Target, a DUF4174 domain-containing protein from Cyanophyceae: MFNLGSYQWKNRLLLVFAPTESSPNYQQQMQLLQRQAAGLNDRDLLVIELFKEGESRIENQIIDESTAAQLRNRFNITSEEFSVILVGKDGTQKRRDKSPVTPDIIFKQIDAMPMRRQEMQQRRS

Starting nanobody, numbered sequentially along the chain: QVQLVESGGGMVQPGGSLRLSCAASGFTFSYFYMSWVRRAPGKGPEWVSVIDDDGDSTSYADSVEGRFTISRDNAKNTLYLQMNSLKPEDTALYYCARTFMLSSGIRLDYWGQGTQVTVSS

Computed backbone of the complex, before any changes:
């Protein structure tokens, strides 16, 4: 069973909600994110694609339709809504955007968090 | 609704050249990375090359680097593979594939039907 709690204290999550994979906002958001794959990896940031209709995914794992529906309900996502939600390593929502967001904005917010600053110091030794 | 149609394959002698094309429709081509993948007889798929969404960054498998060139024309929704100095080992069915680059690696979510390339004397 897929469970967001299994990523707590391991990963940050970027939830990309869209009605279908044909949504222009979803496609633009994925275009922006894939240009920054190294930056996502460096911040332990996983992208979760959540559709009302279509194959929802976390990385290369398919998320079944009932789980995707539960997540849409949990975050109050309406049927035609596009939204991007950042969830921190502590499991709490840090931001919500109703249009595509550049990774630079997401990275700046992550890089200002105390846990991220500690991570960057440890990786530099 | 997503369609990828490869063309330009054929029979060629070793040392020859071919240019493959892939016509894309049913999605916003300029938003996606694109790949070429090949499948030799009796073998599984082998990744050949990837190009980013605007054509600025490309990458190749070691076996084809220096001989093959991937390119794209976003105004025509077309992906290309220029294949030079062809070897018998390049004989395969060549597919274009729609591509995502993710933190966990590369994902190929739609493939065409392929175009056959045969390199033999």
């Amino acid at each position: 069973m897929f469970n967001l709690g299994s990523y707590q204290w391991k990963n940050r999550l970027l939830l990309v909600f869209a009605p279908t994979e044909s949504s222009p906002n979803y496609q633009q958001q994925m275009q922006l994110l894939q240009r920054q794959a190294a930056g996502l990896n460096d911040r332990d940031l996983l992208v979760i694609e959540l559709f009302k209709e279509g194959e929802s995914r976390i990385e290369n794992q398919i998320i079944d339709e009932s789980t995707a529906a539960q997540l849409r309900n949990r975050f109050n996502i309406t049927s035609e809504e596009f939204s991007v939600i950042l969830v921190g390593k502590d499991g709490t929502q840090k931001r919500r955007d109703k249009s595509p967001v550049t990774p630079d904005i997401i990275f700046k917010q992550i890089d200002a968090m105390p846990m991220r600053r500690q991570e960057m110091q440890q990786r530099r030794s | 609704q997503v369609q990828l149609v490869e063309s330009g394959g054929g029979m060629v002698q070793p040392g020859g050249s071919l240019r493959l094309s892939c016509a894309a429709s049913g999605f916003t081509f300029s938003y996606f990375y694109m790949s070429w993948v090949r499948r030799a007889p009796g073998k599984g798929p082998e990744w050949v090359s990837v190009i980013d969404d605007d054509g600025d960054s490309t990458s190749y498998a070691d076996s084809v680097e220096g001989r093959f060139t991937i390119s794209r024309d976003n105004a025509k929704n077309t992906l290309y593979l220029q294949m030079n100095s062809l070897k018998p080992e390049d004989t395969a069915l060549y597919y274009c594939a729609r591509t995502f680059m993710l933190s966990s690696g590369i994902r190929l979510d739609y493939w065409g039907q392929g175009t056959q390339v045969t390199v033999s004397s």

All structures and outcomes here are computed predictions, not measurements, and real binding may differ.

## Mutant 1

Q: The binder's Phe100, in CDR3, rests against target Met30. What consequence does F100W have for binding?

A: Binding is predicted to strengthen, and this becomes the running best. Trp100 keeps target Met30 and also reaches Gln27 and Gln34, so the larger ring probably helps by covering more of that helix.

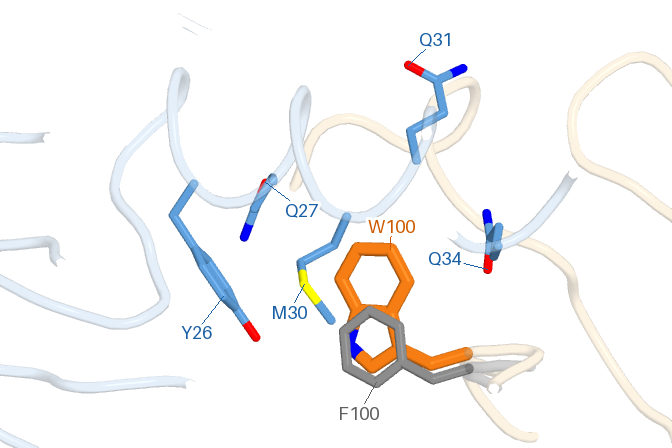
F100W near target Gln27, Met30 and Gln34, with the old side chain gray, the new one orange and target residues blue. Only one of the repeated predictions is pictured each time, with dashes for its possible hydrogen bonds; the text follows the consensus of the predictions, so the two can differ.

## Mutant 2

Q: In CDR1, binder Tyr33 lies against target Gln34. Does the Y33N mutant lose affinity?

A: Yes, predicted affinity falls. The shorter Asn33 only grazes target Gln34, suggesting that the ring provides useful packing in this design.

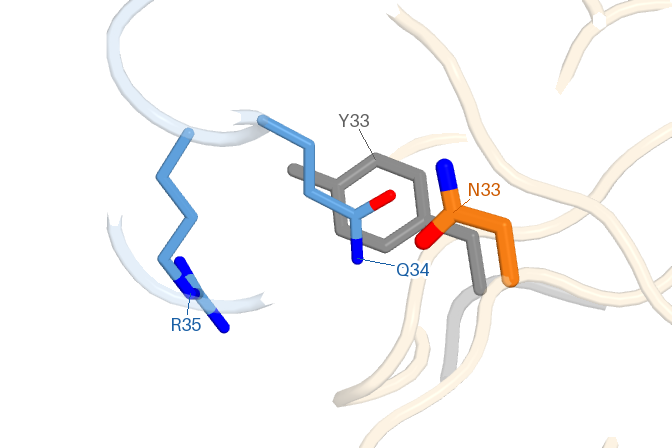
Y33N beside target Gln34 and Arg35.

## Mutant 3

Q: Binder Tyr31 packs against target Gln27, Gln28 and Gln31, and binder Tyr33 against Gln34. How would you characterise the impact of Y31F with Y33N on the bound state?

A: The modelled bound state is destabilised. Phe31 loses target Gln28, and Asn33 again hardly reaches Gln34. Given the previous result, Y33N could account for the decline.

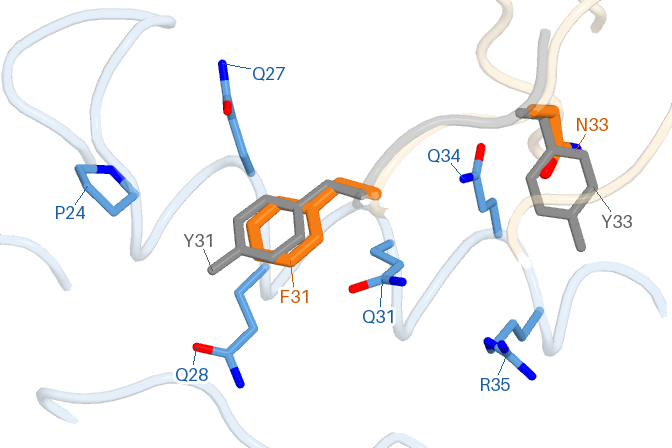
Y31F and Y33N with target Gln27, Gln28, Gln31 and Gln34.

## Mutant 4

Q: What does Y31F alone, removing the hydroxyl from the ring against target Gln27, Gln28 and Gln31, do to binding?

A: Predicted binding is about the same, and the running best keeps Tyr31. Phe31 touches all three glutamines, so the hydroxyl appears dispensable.

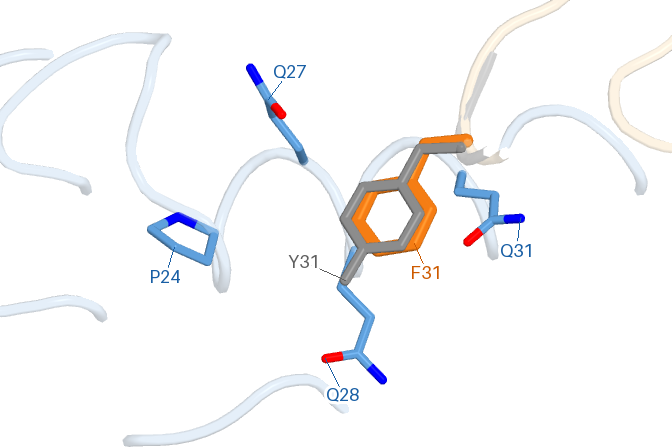
Y31F beside target Gln27, Gln28 and Gln31.

## Mutant 5

Q: Binder Trp100 spans target Gln27, Met30 and Gln34, while binder Tyr31 covers its three glutamines. Does combining Y31F and W100F cost affinity?

A: Yes, affinity is expected to drop. Phe31 preserves its contacts, but Phe100 reaches only target Met30. Since Y31F alone is neutral, the smaller ring at 100 is the likely cause.

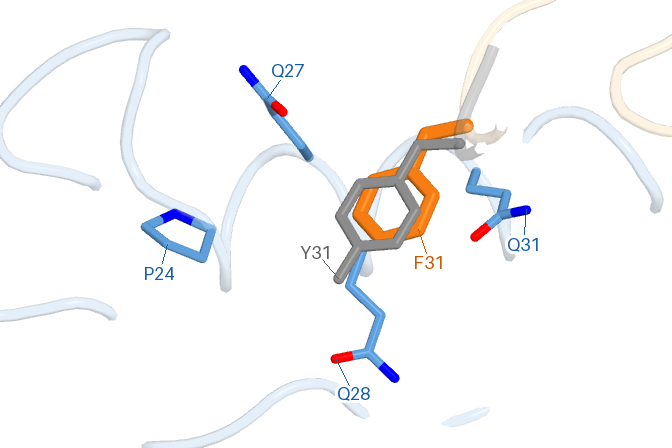
Y31F near target Pro24, Gln27, Gln28 and Gln31.

## Mutant 6

Q: In the binder, Thr28 has no lasting target contact, Trp100 touches target Gln27, Met30 and Gln34, and Ser104 hydrogen-bonds to target Asn60. How do T28I, W100F and S104R affect the bound state?

A: The computed bound state is stabilised, and all three enter the running best. Ile28 packs against target Pro24 and Gln27, with a backbone hydrogen bond to the latter. Arg104 lies along target Leu46 and Glu59, its backbone bonding to Glu59. These gains seem to outweigh Phe100's shorter reach, though no mutation is isolated here.

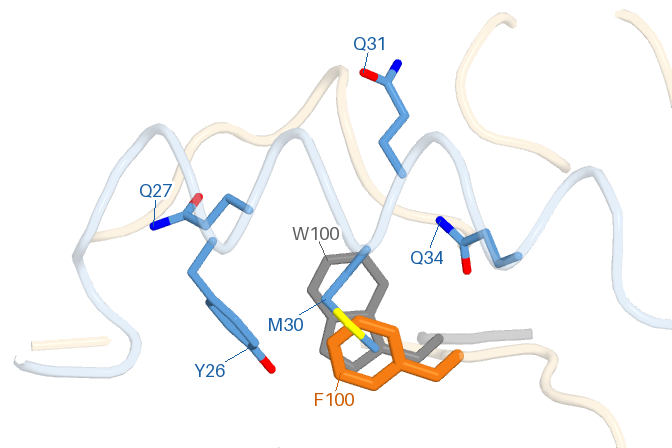
W100F with target Gln27, Met30 and Gln34.

## Mutant 7

Q: Binder Tyr31 still covers target Gln27, Gln28 and Gln31. What consequence does Y31F have in the new running best?

A: Essentially none is predicted, so Tyr31 stays. Phenylalanine retains the packing and the backbone hydrogen bond to target Gln34, again suggesting that the ring suffices.

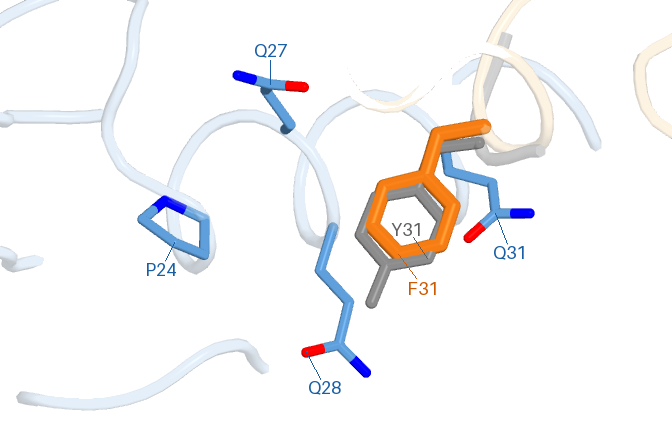
Y31F alongside target Gln27, Gln28 and Gln31.

## Mutant 8

Q: Binder Arg107 forms a salt bridge with target Glu49, hydrogen-bonds to the Glu59 backbone, and leans on Asn60 and the like-charged Arg57. Does the R107G mutant lose affinity?

A: Yes, modelled affinity is lost. Gly107 retains only a glancing contact with target Asn60. Arginine's interactions apparently outweigh any repulsion from target Arg57.

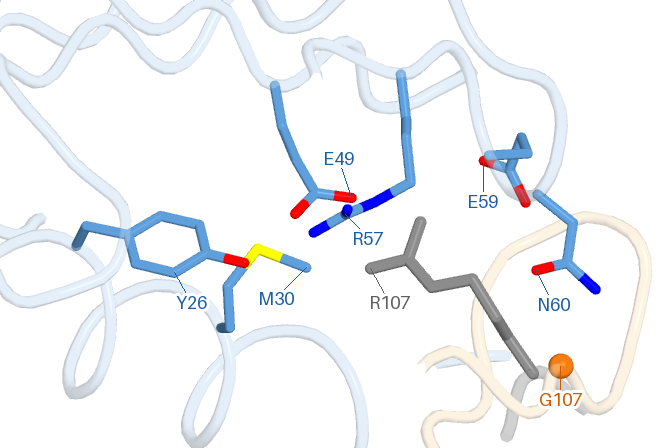
R107G with target Glu49, Arg57, Glu59 and Asn60.

## Mutant 9

Q: Binder Tyr33 touches target Gln34, binder Leu102 touches target Met30 and Glu59, and binder Arg104 touches target Leu46 and Glu59. How would you characterise the impact of Y33F, L102I and R104E?

A: The bound state is predicted to be less stable. Phe33 keeps its contact and Ile102 shifts to target Val47. Glu104 makes little contact, and neighbouring binder Ser103 loses two hydrogen bonds. Repulsion between Glu104 and target Glu59 is plausible, but the other mutations may contribute.

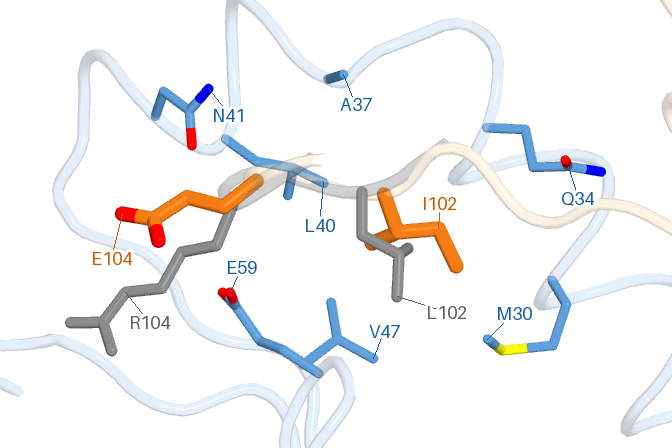
L102I and R104E near target Met30, Asn41, Val47 and Glu59.

## Mutant 10

Q: Binder Ile28 sits against target Pro24 and Gln27, and binder Arg104 against target Leu46 and Glu59. What do I28V and R104M do to binding?

A: Predicted binding weakens. Met104 reproduces arginine's contacts, whereas Val28 keeps only its backbone hydrogen bond. Valine may be too short to pack here, although binder Ser103 also loses a hydrogen bond to target Glu59.

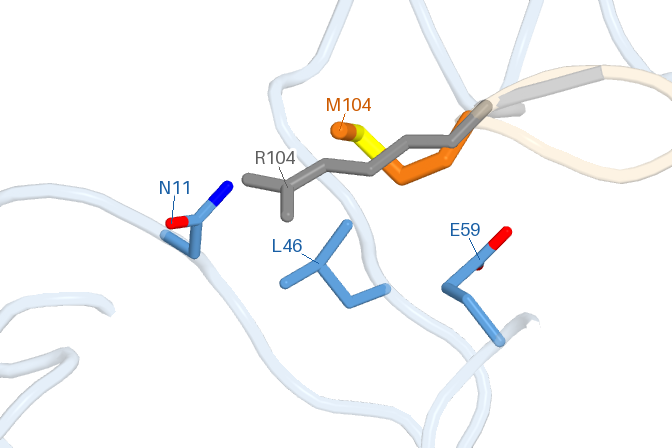
R104M beside target Asn11, Leu46 and Glu59.

## Mutant 11

Q: Binder Phe100 contacts target Met30, while binder Ile106 just brushes target Asn60. Does F100P with I106L cost affinity?

A: Yes, predicted affinity falls sharply. No reliable bound arrangement emerges, so new contacts cannot be assigned. Proline removes the aromatic ring and may distort CDR3, but its effect cannot be separated from that of I106L.

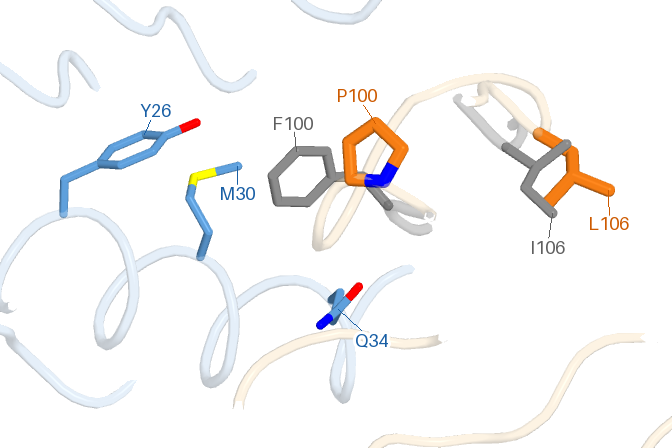
F100P and I106L laid onto the earlier design's pose, with target Tyr26, Met30 and Gln34.

## Mutant 12

Q: Binder Phe27 scarcely meets target Gln27, and binder Arg107 pairs with target Glu49. How do F27Q and R107Y affect the bound state?

A: The modelled complex is destabilised. The binder's new Gln27 remains peripheral. Tyr107 packs against target Arg57, Glu59 and Asn60, but offers Glu49 only a hydrogen bond. Losing the salt bridge may be responsible, or F27Q may unsettle CDR1.

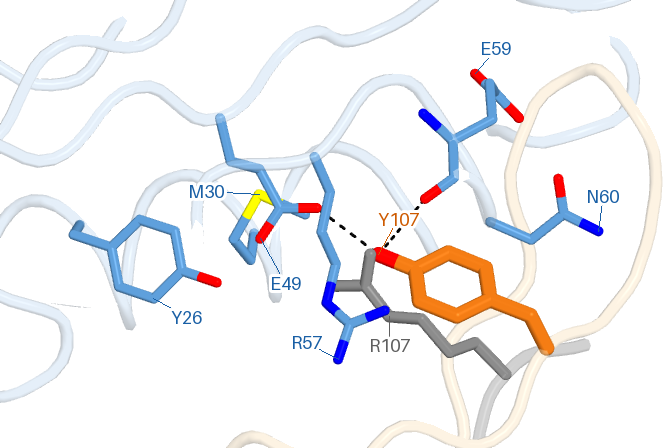
R107Y among target Glu49, Arg57, Glu59 and Asn60.

## Mutant 13

Q: Binder Tyr33 rests on target Gln34, while binder Met101 touches target Ala37 and bonds to Gln34 through its backbone. What consequence do Y33N and M101I have for binding?

A: Binding is expected to strengthen, and both join the running best. Ile101 keeps the backbone bond, Asn33 makes little contact, and binder Phe100 now reaches target Gln34. Several contacts disappear, including binder Asp54's salt bridge to target Arg35, so contacts do not readily explain the gain. Y33N's effect seems to depend on the surrounding sequence.

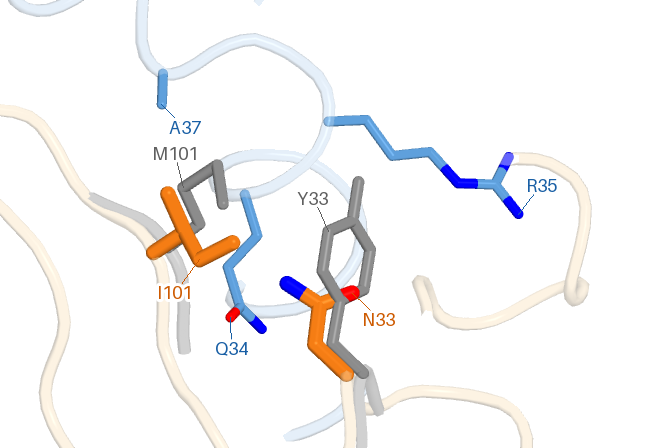
M101I and Y33N near target Gln34, Arg35 and Ala37.

## Mutant 14

Q: Binder Asp52, in CDR2, has no persistent target contact, and binder Ile106 only skims target Asn60. Does the mutant with D52N and I106M lose affinity?

A: No, it gains predicted affinity and becomes the running best. Neither new residue adds contact, though binder Asn33 now hydrogen-bonds to target Gln34. The benefit may be indirect, and neither mutation can be singled out.

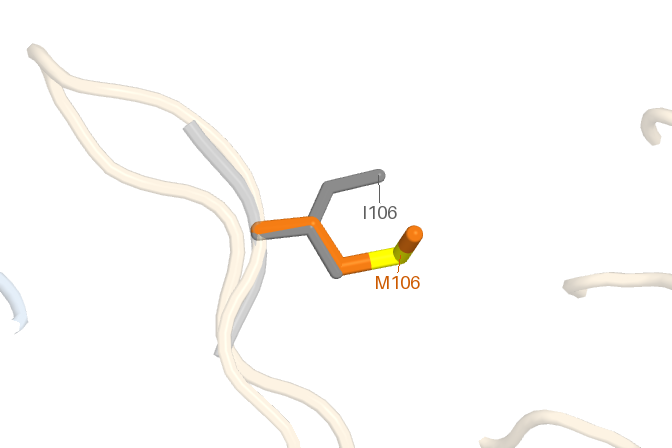
I106M, with no target residue close enough to draw.

## Mutant 15

Q: Binder Arg104 lies along target Leu46 and Glu59, with backbone hydrogen bonds to Glu59 and Asn60. How would you characterise the impact of R104S?

A: The computed bound state is essentially unaltered, and Arg104 stays. Ser104 keeps the packing and backbone bond with target Glu59 and adds a side-chain hydrogen bond to it, perhaps offsetting the lost contacts. A positive charge seems unnecessary here.

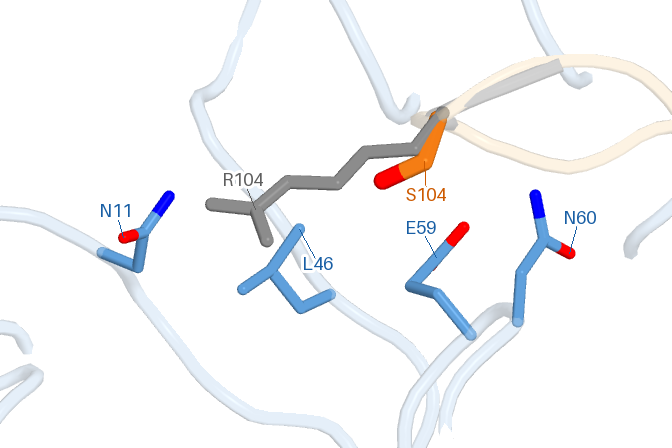
R104S beside target Leu46, Glu59 and Asn60.

## Mutant 16

Q: Binder Ile28 and Tyr31 together cover target Pro24, Gln27, Gln28 and Gln31, while binder Asp54 now hardly reaches target Arg35. What do I28V, Y31N and D54E do to binding?

A: Predicted binding becomes much weaker, and the binder cannot be placed with confidence. Shrinking two CDR1 side chains may remove too much packing against the helix, though D54E could also matter.

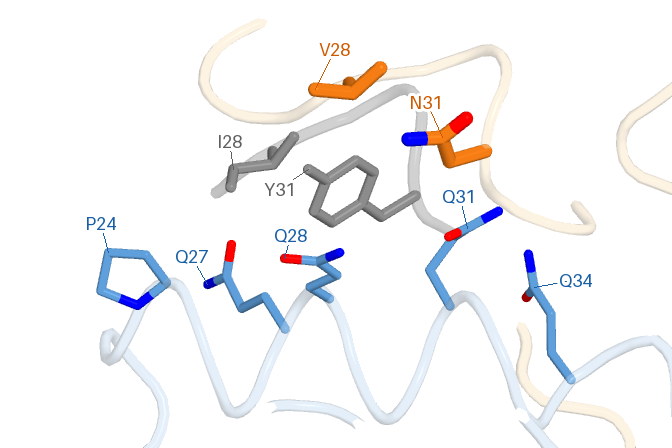
Y31N and I28V with target Pro24, Gln27, Gln28 and Gln31.

## What the predictions favor

The overall best is mutant 14, carrying T28I, Y33N, D52N, M101I, S104R and I106M. It is predicted to bind far better than the start, with a confidently modelled interface.

Its sequence: QVQLVESGGGMVQPGGSLRLSCAASGFIFSYFNMSWVRRAPGKGPEWVSVINDDGDSTSYADSVEGRFTISRDNAKNTLYLQMNSLKPEDTALYYCARTFILSRGMRLDYWGQGTQVTVSS

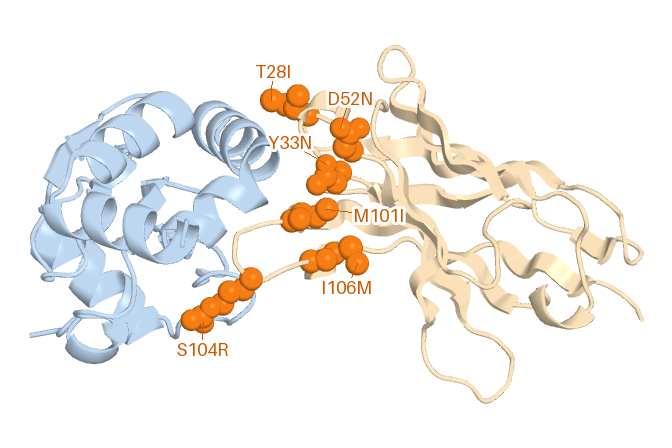
The whole final complex, with the target pale blue, the binder pale orange and side chains that differ from the start as orange spheres.

Along the target's glutamine-rich helix, the predictions favor substantial packing surfaces: isoleucine at binder position 28, tyrosine or phenylalanine at 31, and an aromatic ring at 100. Tryptophan beats phenylalanine at 100 in the early designs but is untested in the final one. Asparagine at 33 is favored only in designs that also carry Ile101.

Around target Glu49 and Glu59, they favor arginine at binder position 107 and accept arginine or serine at 104. Binder Asp53 and Arg98 add salt bridges to target Arg35 and Glu21 respectively, and binder Ser103 adds hydrogen bonds, though none of these three is varied.

The predictions argue against glycine at binder position 107. They also caution against valine at 28, asparagine at 31, proline at 100, glutamate at 104 and tyrosine at 107, although each of these appears only alongside other mutations.